The binder covers a largely helical surface of 3-hydroxyacyl-CoA dehydrogenase from Ascaris lumbricoides, where exposed aromatic side chains lie among charged ones. All structures and binding outcomes described here come from computation, and none is a measurement.

Target sequence: MISAEDTPGFIVNRLLVPYIFEALRMAERGDASMKDIDTAMKLGAGYPMGPFELADYVGLDTTKFIQDGWHEAFPDEALFKPSELLNKLVAEGKYGRKTGQGFYEY

Starting nanobody (VHH) sequence: QVQLVESGGRLVQTGGSLRLSCAASGDTDSIVGMGWFRQAPGKEREFVAAILRKSGSTYYADSVAGRFTISRDNAKNTVALQMNSLKPEDTAIYYCAAWVKGRGLSGAFYWGQGTQVTVSS

The predicted pose of the binder on its target:
């Protein structure tokens, strides 16, 4: 459940952890491209943003510390193991919209 | 549900220092990490600093690294942000945030009401 009163400017990040990290695992496995995943979620499921667009909007530095926290909380869950794709972008200073580059270029 | 209350925002001179504090209450055992975001007028909310509950690992935005230090007191469920070498660009409303595990693998972000920091030249 999303509460608009608790996160007016960040409502989209309330349910995002499984959404973004499932997409990361799909892309890392090669199941689909980032663009195809984003397109499928927007057009097929009606989401306002696909998961890679959303991570770029939230910030990849933010996405990374959230992932690290969930990994600590659930160390045996493969979904939350560190992402090489995400870690590479963060190490390169590519944090999404705010830096002009993330998963996508802006 | 988790409630967050920030304090410590005020007017300071460029080059000055300020310490913000945030106290969490409610279902605090489910907190995975806490942190700070900020929003300047006309800008989107941006990440500032975060600290993980279990390990104490810290994360900083590039714009504040080396100037700001986040710390925690898990027994009191508080985090603090020590802000040194303040610049006019640091002027913003500073929001405490906590991300909290729910049932299964679900989770949520909770936000405080914000505390105003103004850095004058």
């Amino acid at each position: 459940m999303i509460s608009a009163e608790d996160t007016p400017g960040f409502i989209v990040n309330r349910l995002l952890v499984p959404y973004i990290f499932e997409a990361l695992r799909m892309a890392e496995r090669g199941d689909a491209s980032m663009k195809d995943i984003d397109t499928a979620m927007k057009l097929g499921a009606g989401y306002p943003m696909g998961p890679f667009e959303l991570a770029d909007y939230v910030g990849l530095d933010t996405t990374k510390f959230i992932q690290d926290g969930w990994h600590e909380a659930f160390p045996d869950e493969a979904l939350f193991k560190p992402s090489e794709l995400l870690n590479k972008l963060v190490a390169e200073g590519k944090y999404g919209r705010k830096t002009g580059q993330g998963f996508y270029e802006y | 549900q988790v409630q967050l209350v920030e304090s410590g925002g005020r007017l300071v001179q460029t080059g000055g220092s300020l310490r913000l504090s945030c106290a969490a209450s409610g279902d605090t055992d489910s907190i995975v990490g806490m942190g700070w975001f900020r929003q300047a007028p006309g800008k989107e909310r941006e990440f500032v600093a975060a600290i993980l509950r279990k390990s104490g690992s810290t994360y900083y935005a590039d714009s504040v690294a080396g100037r700001f230090t986040i710390s925690r007191d898990n027994a009191k469920n508080t985090v603090a942000l020590q802000m040194n070498s303040l610049k006019p660009e640091d002027t913003a409303i500073y929001y405490c945030a906590a991300w909290v595990k729910g049932r299964g693998l679900s989770g949520a972000f909770y936000w405080g009401q914000g505390t105003q920091v103004t850095v004058s030249s």

Residues are numbered sequentially along each chain, not by an antibody scheme. Each design is built on the running best, initially the starting nanobody, and compared with it.

## Design 1: L52V + S57D + L105V

In the binder's CDR2, L52 rests against target D68, G69 and E72, and S57 grazes E72. In CDR3, L105 meets target F74, E77 and F80. With the three changes, predicted binding is much weaker, and no reliable pose emerges. Shortening both leucines and placing an acid near E72 could each contribute.

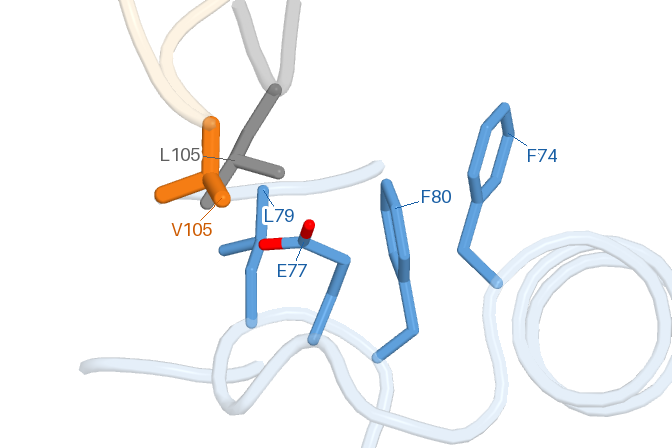
L105V is shown with target F74, E77, L79 and F80; in all close-ups, the old side chain is gray, the new one orange and target residues blue. Only one of the repeated predictions is pictured each time, with dashes for its possible hydrogen bonds; some don't hold up in repeat predictions, and the text doesn't count them.

## Design 2: L52S + G104A

Serine replaces L52 beside target D68, G69 and E72, while alanine replaces CDR3 G104, which brushes target F74. The pair is computed to be strongly unfavorable. The binder cannot be placed with confidence, and the loss of leucine's nonpolar surface is a plausible but untested cause.

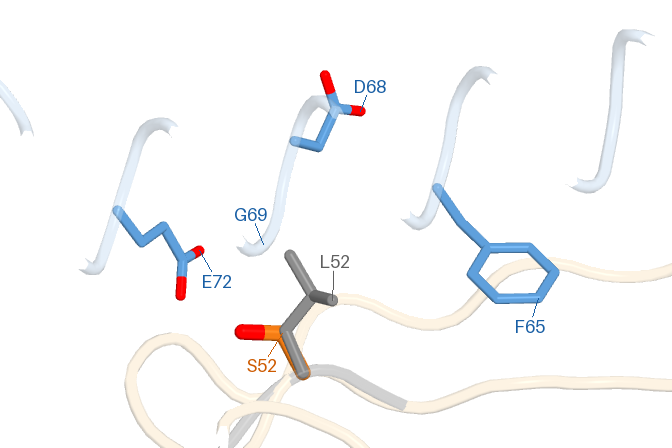
L52S, laid onto the earlier design's pose, is shown with target F65, D68, G69 and E72.

## Design 3: G104D

This change concerns only G104, with its marginal contact to target F74. Predicted binding is essentially unchanged, and the running best stays. D104 finds no lasting partner. The position evidently accepts a side chain, which makes L52S the likelier liability in design 2.

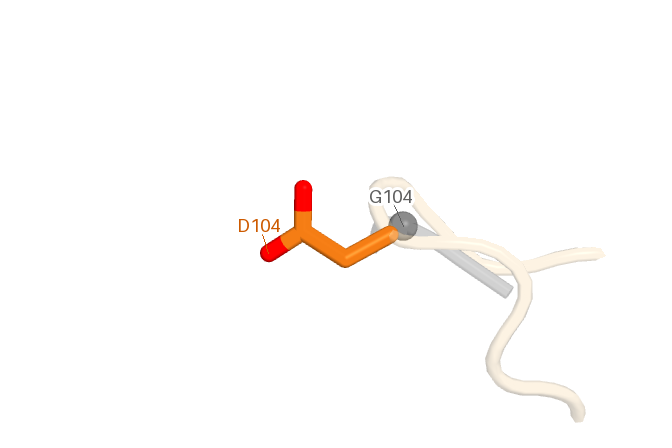
G104D is shown with no target residue close enough to be drawn.

## Design 4: Y59F

Y59 in CDR2 lies against target F65 and D68 and hydrogen-bonds to D68. Removing its hydroxyl is predicted to destabilize the complex severely, leaving the pose uncertain. Because the ring is retained, the hydrogen bond to the acid is probably what matters.

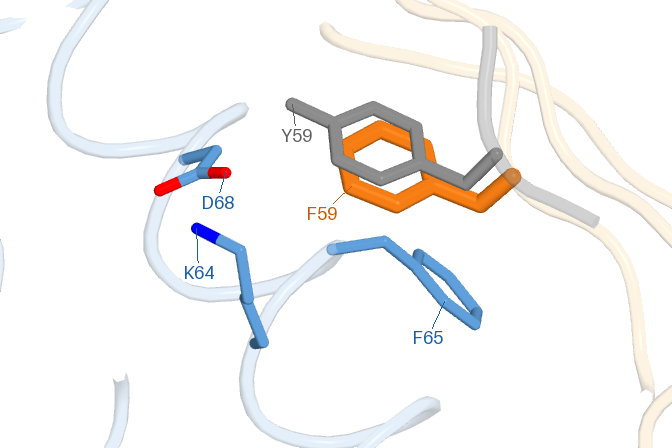
Y59F is shown with target K64, F65 and D68.

## Design 5: W99L + A108Y

Both positions are in CDR3, where W99 contacts target F65 and I66 and A108 just reaches target R14. The modelled interface improves greatly, and this design becomes the running best.

L99 sits against target F65 and W70, while Y108 still only skims R14. The pose shifts: framework E44 now contacts and hydrogen-bonds to target Y57, and binder Y59 reaches target K64. A smaller residue at 99 may let the nanobody settle more closely, although neither change is tested alone.

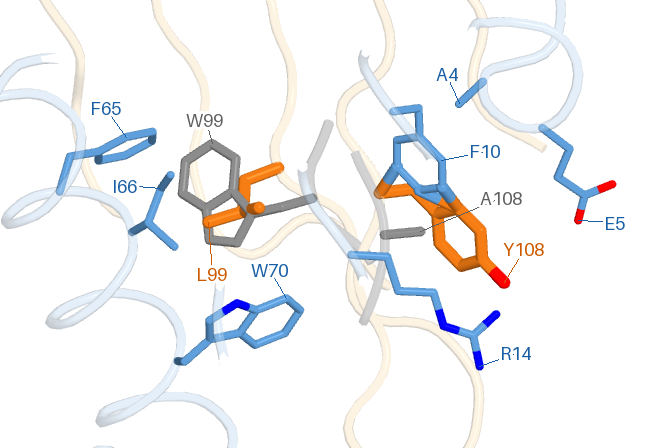
W99L + A108Y is shown with target A4, E5, F10, R14, F65, I66 and W70.

## Design 6: S30G

S30 in CDR1 has no persistent contact with the target. The glycine variant is expected to be a weaker binder. G30 makes no steady contact either, so the contacts do not explain the result.

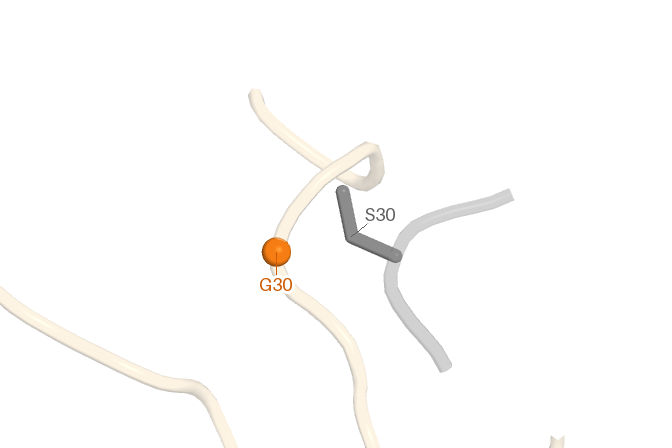
S30G is shown with no target residue near enough to appear.

## Design 7: K54R + G104N + Y108W

CDR2 K54 lightly touches target E72, while CDR3 G104 and Y108 graze target F74 and R14, respectively. The modelled interface is about as good as before, and design 5 remains the running best. R54 hydrogen-bonds to the backbone of E72, N104 has no steady partner, and W108 brushes target I2 and R14. These positions seem tolerant, though opposing effects could cancel.

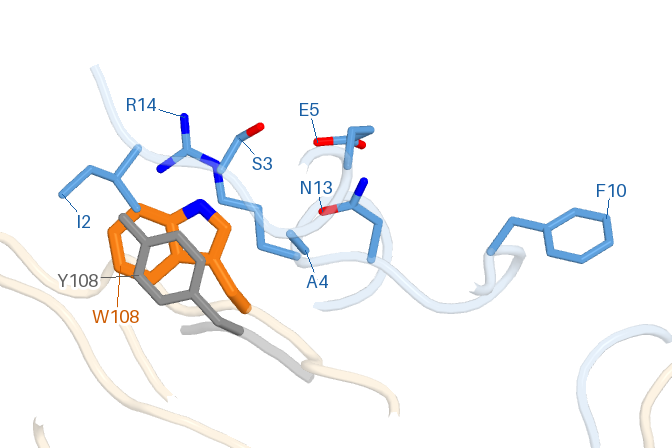
Y108W is shown with target I2, S3, A4, E5, F10, N13 and R14.

## Design 8: V32N + S106D

V32 in CDR1 nestles against target G69 and W70, and S106 in CDR3 lies against target R14. Together, the changes are computed to be unfavorable.

N32 makes only glancing contact with target G69, W70 and A73, and D106 with R14 and W70. Binder E44 also loses its packing against target Y57. A polar amide may suit this nonpolar patch less well than valine, and the aspartate forms no evident salt bridge with R14.

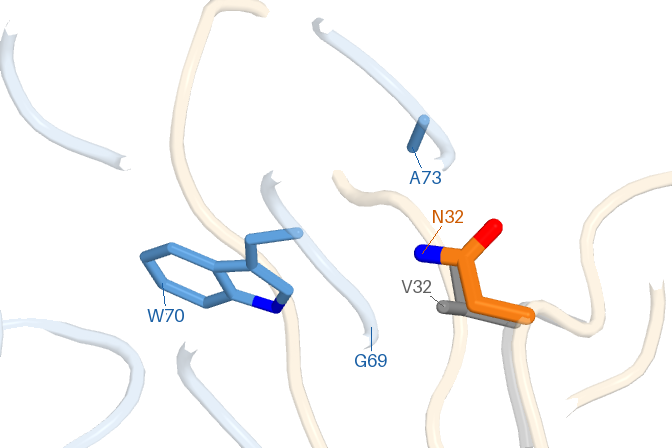
V32N is shown with target G69, W70 and A73.

## Design 9: G33N + I51Y + F109Y

G33 in CDR1 and I51 in CDR2 lie at the fringe of target F65, while F109 in CDR3 presses against F65 and I66. The modelled interface deteriorates sharply.

N33 now meets F65, Y51 has no stable target contact, and Y109 merely grazes target V12, I66 and W70. In a shifted pose, binder V32, F47 and K54 gain contacts, but L52 loses target G69 and L99 loses F65. Added bulk and polarity around F65 probably disturb the hydrophobic core of the interface.

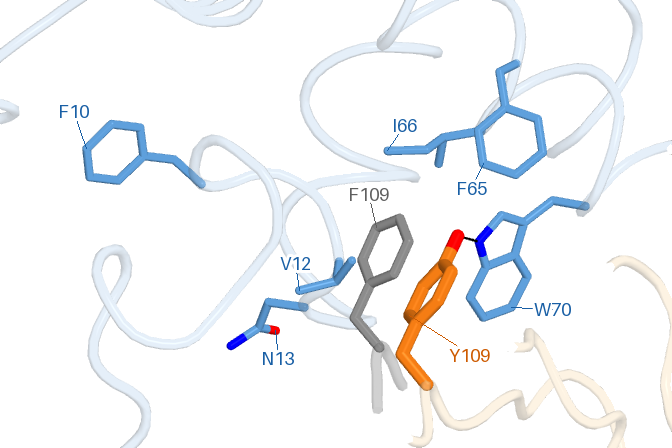
F109Y is shown with target F10, V12, N13, F65, I66 and W70.

## Design 10: G102S

G102 in CDR3 makes no consistent contact with the target. With serine here, predicted binding is stronger, and the change joins the running best.

S102 itself only brushes target R14 and W70. Nearby, binder K101 gains contact with target A73 and the backbone of binder R103 hydrogen-bonds to R14, while L105 loses target E77. Serine may act indirectly, favoring a loop shape that positions its neighbors.

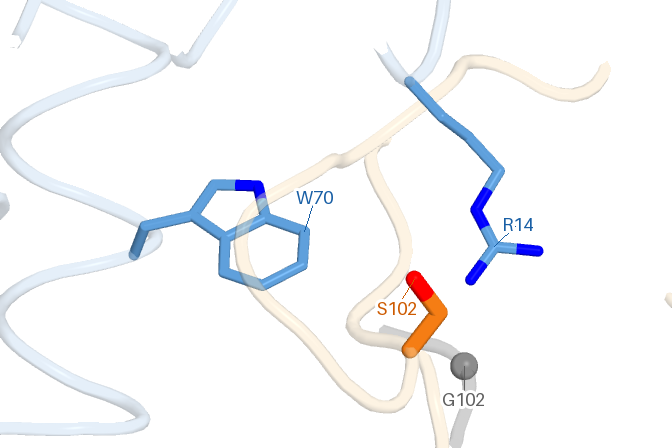
G102S is shown with target R14 and W70.

## Design 11: L99F + S102L

Binder L99 now contacts target F65, I66 and W70, and S102 lies at the edge of R14 and W70. Enlarging both is expected to give a much weaker binder.

F99 keeps the same partners, and L102 only skims R14. Binder L105 gains target F74, but the K101 and R103 interactions acquired in design 10 disappear. Extra bulk at either position may distort CDR3.

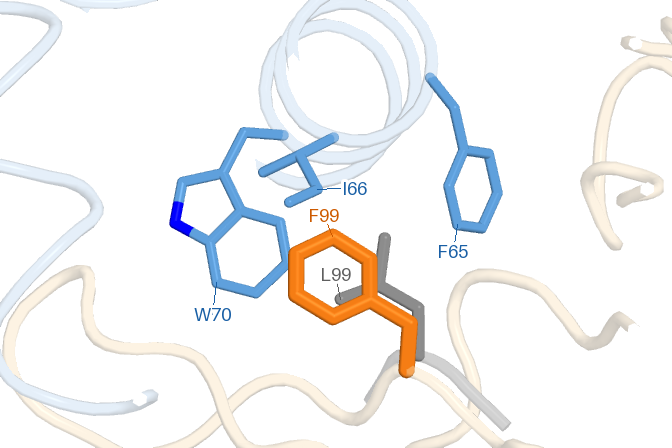
L99F is shown with target F65, I66 and W70.

## Design 12: L52I + L99P

These binder leucines share target F65, with L52 also contacting D68, G69 and E72, and L99 contacting I66 and W70. Replacing them is predicted to destabilize the complex greatly, and no dependable pose is found. Proline removes a backbone NH and constrains the base of CDR3, while isoleucine branches closer to the backbone than leucine. Either could spoil the fit.

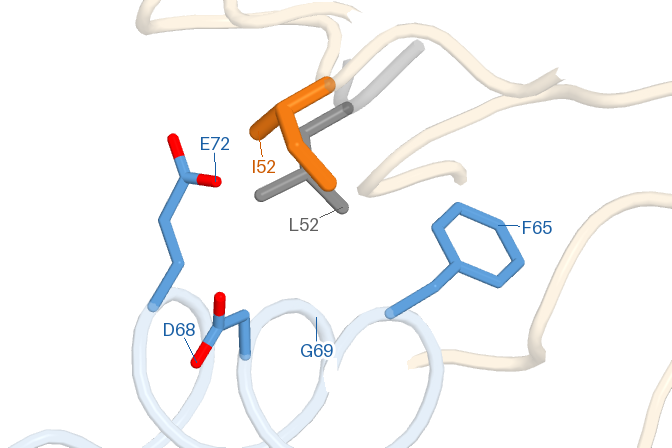
L52I is shown with target F65, D68, G69 and E72.

## Design 13: A50F

A50 in CDR2 sits directly against target F65. Predicted binding is weaker with phenylalanine.

F50 still contacts F65, but the pose moves. Framework F37 and F47 gain F65, and binder D62 hydrogen-bonds to target Y95. Meanwhile, F37 loses target F10, L52 loses F65, and Y59 loses target K64. The larger ring appears to displace neighbors from a space that alanine already fills adequately.

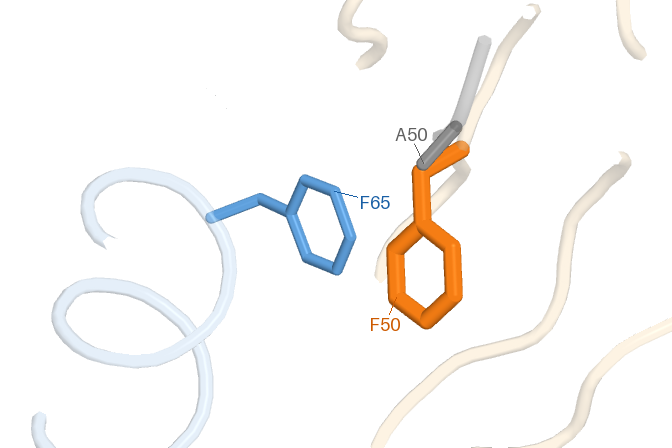
A50F is shown with target F65.

## Design 14: G33W + M34W

Both CDR1 residues make only faint contact with target F65. The double tryptophan is computed to be highly unfavorable.

W33 lies against F65, whereas W34 has no lasting target contact. The pose shifts, bringing binder Y59 onto target D61 and T62. Framework F37 loses target F10, F47 loses D61, and E44 loses its hydrogen bond to target Y57. Crowding near F65 is a likely cause. Position 34 also usually points into the nanobody core, where tryptophan may not fit.

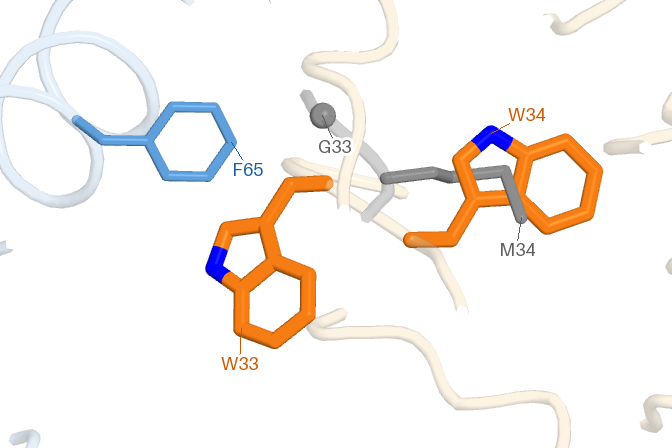
G33W + M34W is shown with target F65.

## Design 15: M34E

Here M34, at the margin of target F65, changes alone. The modelled interface deteriorates. E34 still just reaches F65, and binder Y108 gains target N13, but the backbone hydrogen bond from binder R103 to target R14 is lost. A charge at a normally buried position may unsettle the adjacent loops.

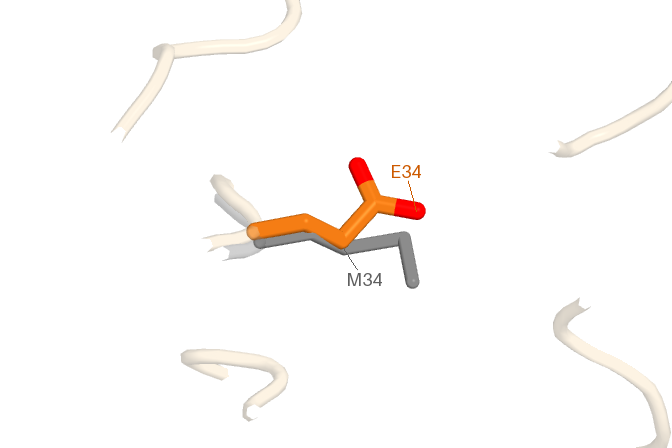
M34E is shown with no target residue within drawing distance.

## Design 16: S30G + G107L + Y110R

CDR1 S30 and CDR3 Y110 have no steady target partners, while CDR3 G107 lightly touches target V12, N13 and R14. This combination is expected to be a stronger binder and becomes the running best.

G30 and R110 remain without steady contacts. L107 lies against target G69, W70, A73 and F74, and its backbone hydrogen-bonds to N13. As the pose shifts, binder V32 gains target A73, and R103 contacts target F10 and hydrogen-bonds to T7. Binder F37 loses F10, L52 loses G69, and L99 loses I66. Leucine covering a nonpolar patch is the most plausible source of the gain, particularly as S30G alone is computed to be unfavorable, but its effect is not isolated.

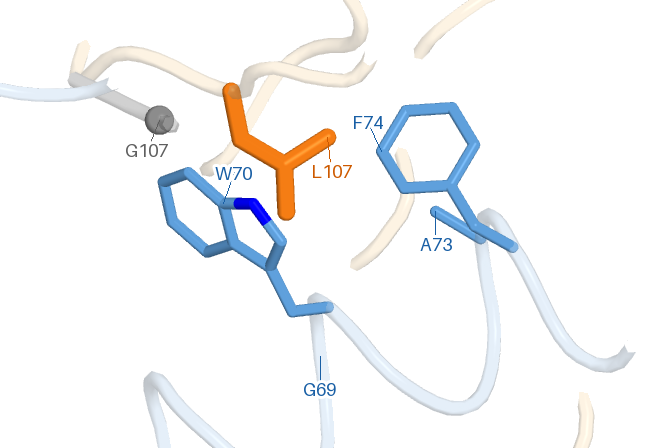
G107L is shown with target G69, W70, A73 and F74.

## The final design and the target's preferences

Design 16 is the best overall, carrying S30G + W99L + G102S + G107L + A108Y + Y110R. Its predicted binding is much stronger than that of the starting nanobody, and its interface is modelled with confidence.

Final sequence: QVQLVESGGRLVQTGGSLRLSCAASGDTDGIVGMGWFRQAPGKEREFVAAILRKSGSTYYADSVAGRFTISRDNAKNTVALQMNSLKPEDTAIYYCAALVKSRGLSLYFRWGQGTQVTVSS

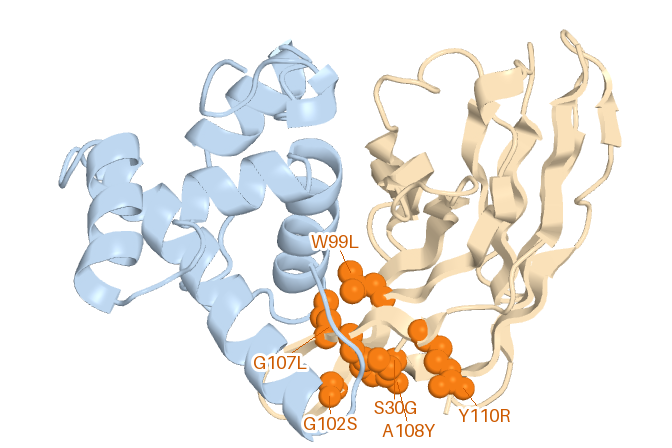
The final complex is shown with the target pale blue, the binder pale orange and side chains that differ from the start as orange spheres.

The predictions favor a closely fitted hydrophobic core around target F65, formed by a small residue at binder position 50, leucines at 52 and 99, and aromatic rings at 59 and 109. Tyrosine is preferred at 59, apparently for its hydrogen bond to target D68. The neighboring patch of target G69, W70, A73 and F74 suits aliphatic side chains, supplied by binder V32, L105 and L107. Serine is favored over glycine at binder 102, while 104 tolerates aspartate.

Polar groups secure the modelled rim, pairing binder S55 with target E72, E44 with Y57, R103 with T7, and Y108 with E5. The CDR3 backbone also hydrogen-bonds to target N13, R14 and W70.

The predictions argue most directly against removing the hydroxyl of binder Y59, placing a large ring at 50, or putting an acid at 34. With less certainty, since these changes come in combinations, they also disfavor replacing L52, adding bulk at 33 or 102, introducing polarity at 32 or 109, and using an aromatic residue or proline at 99.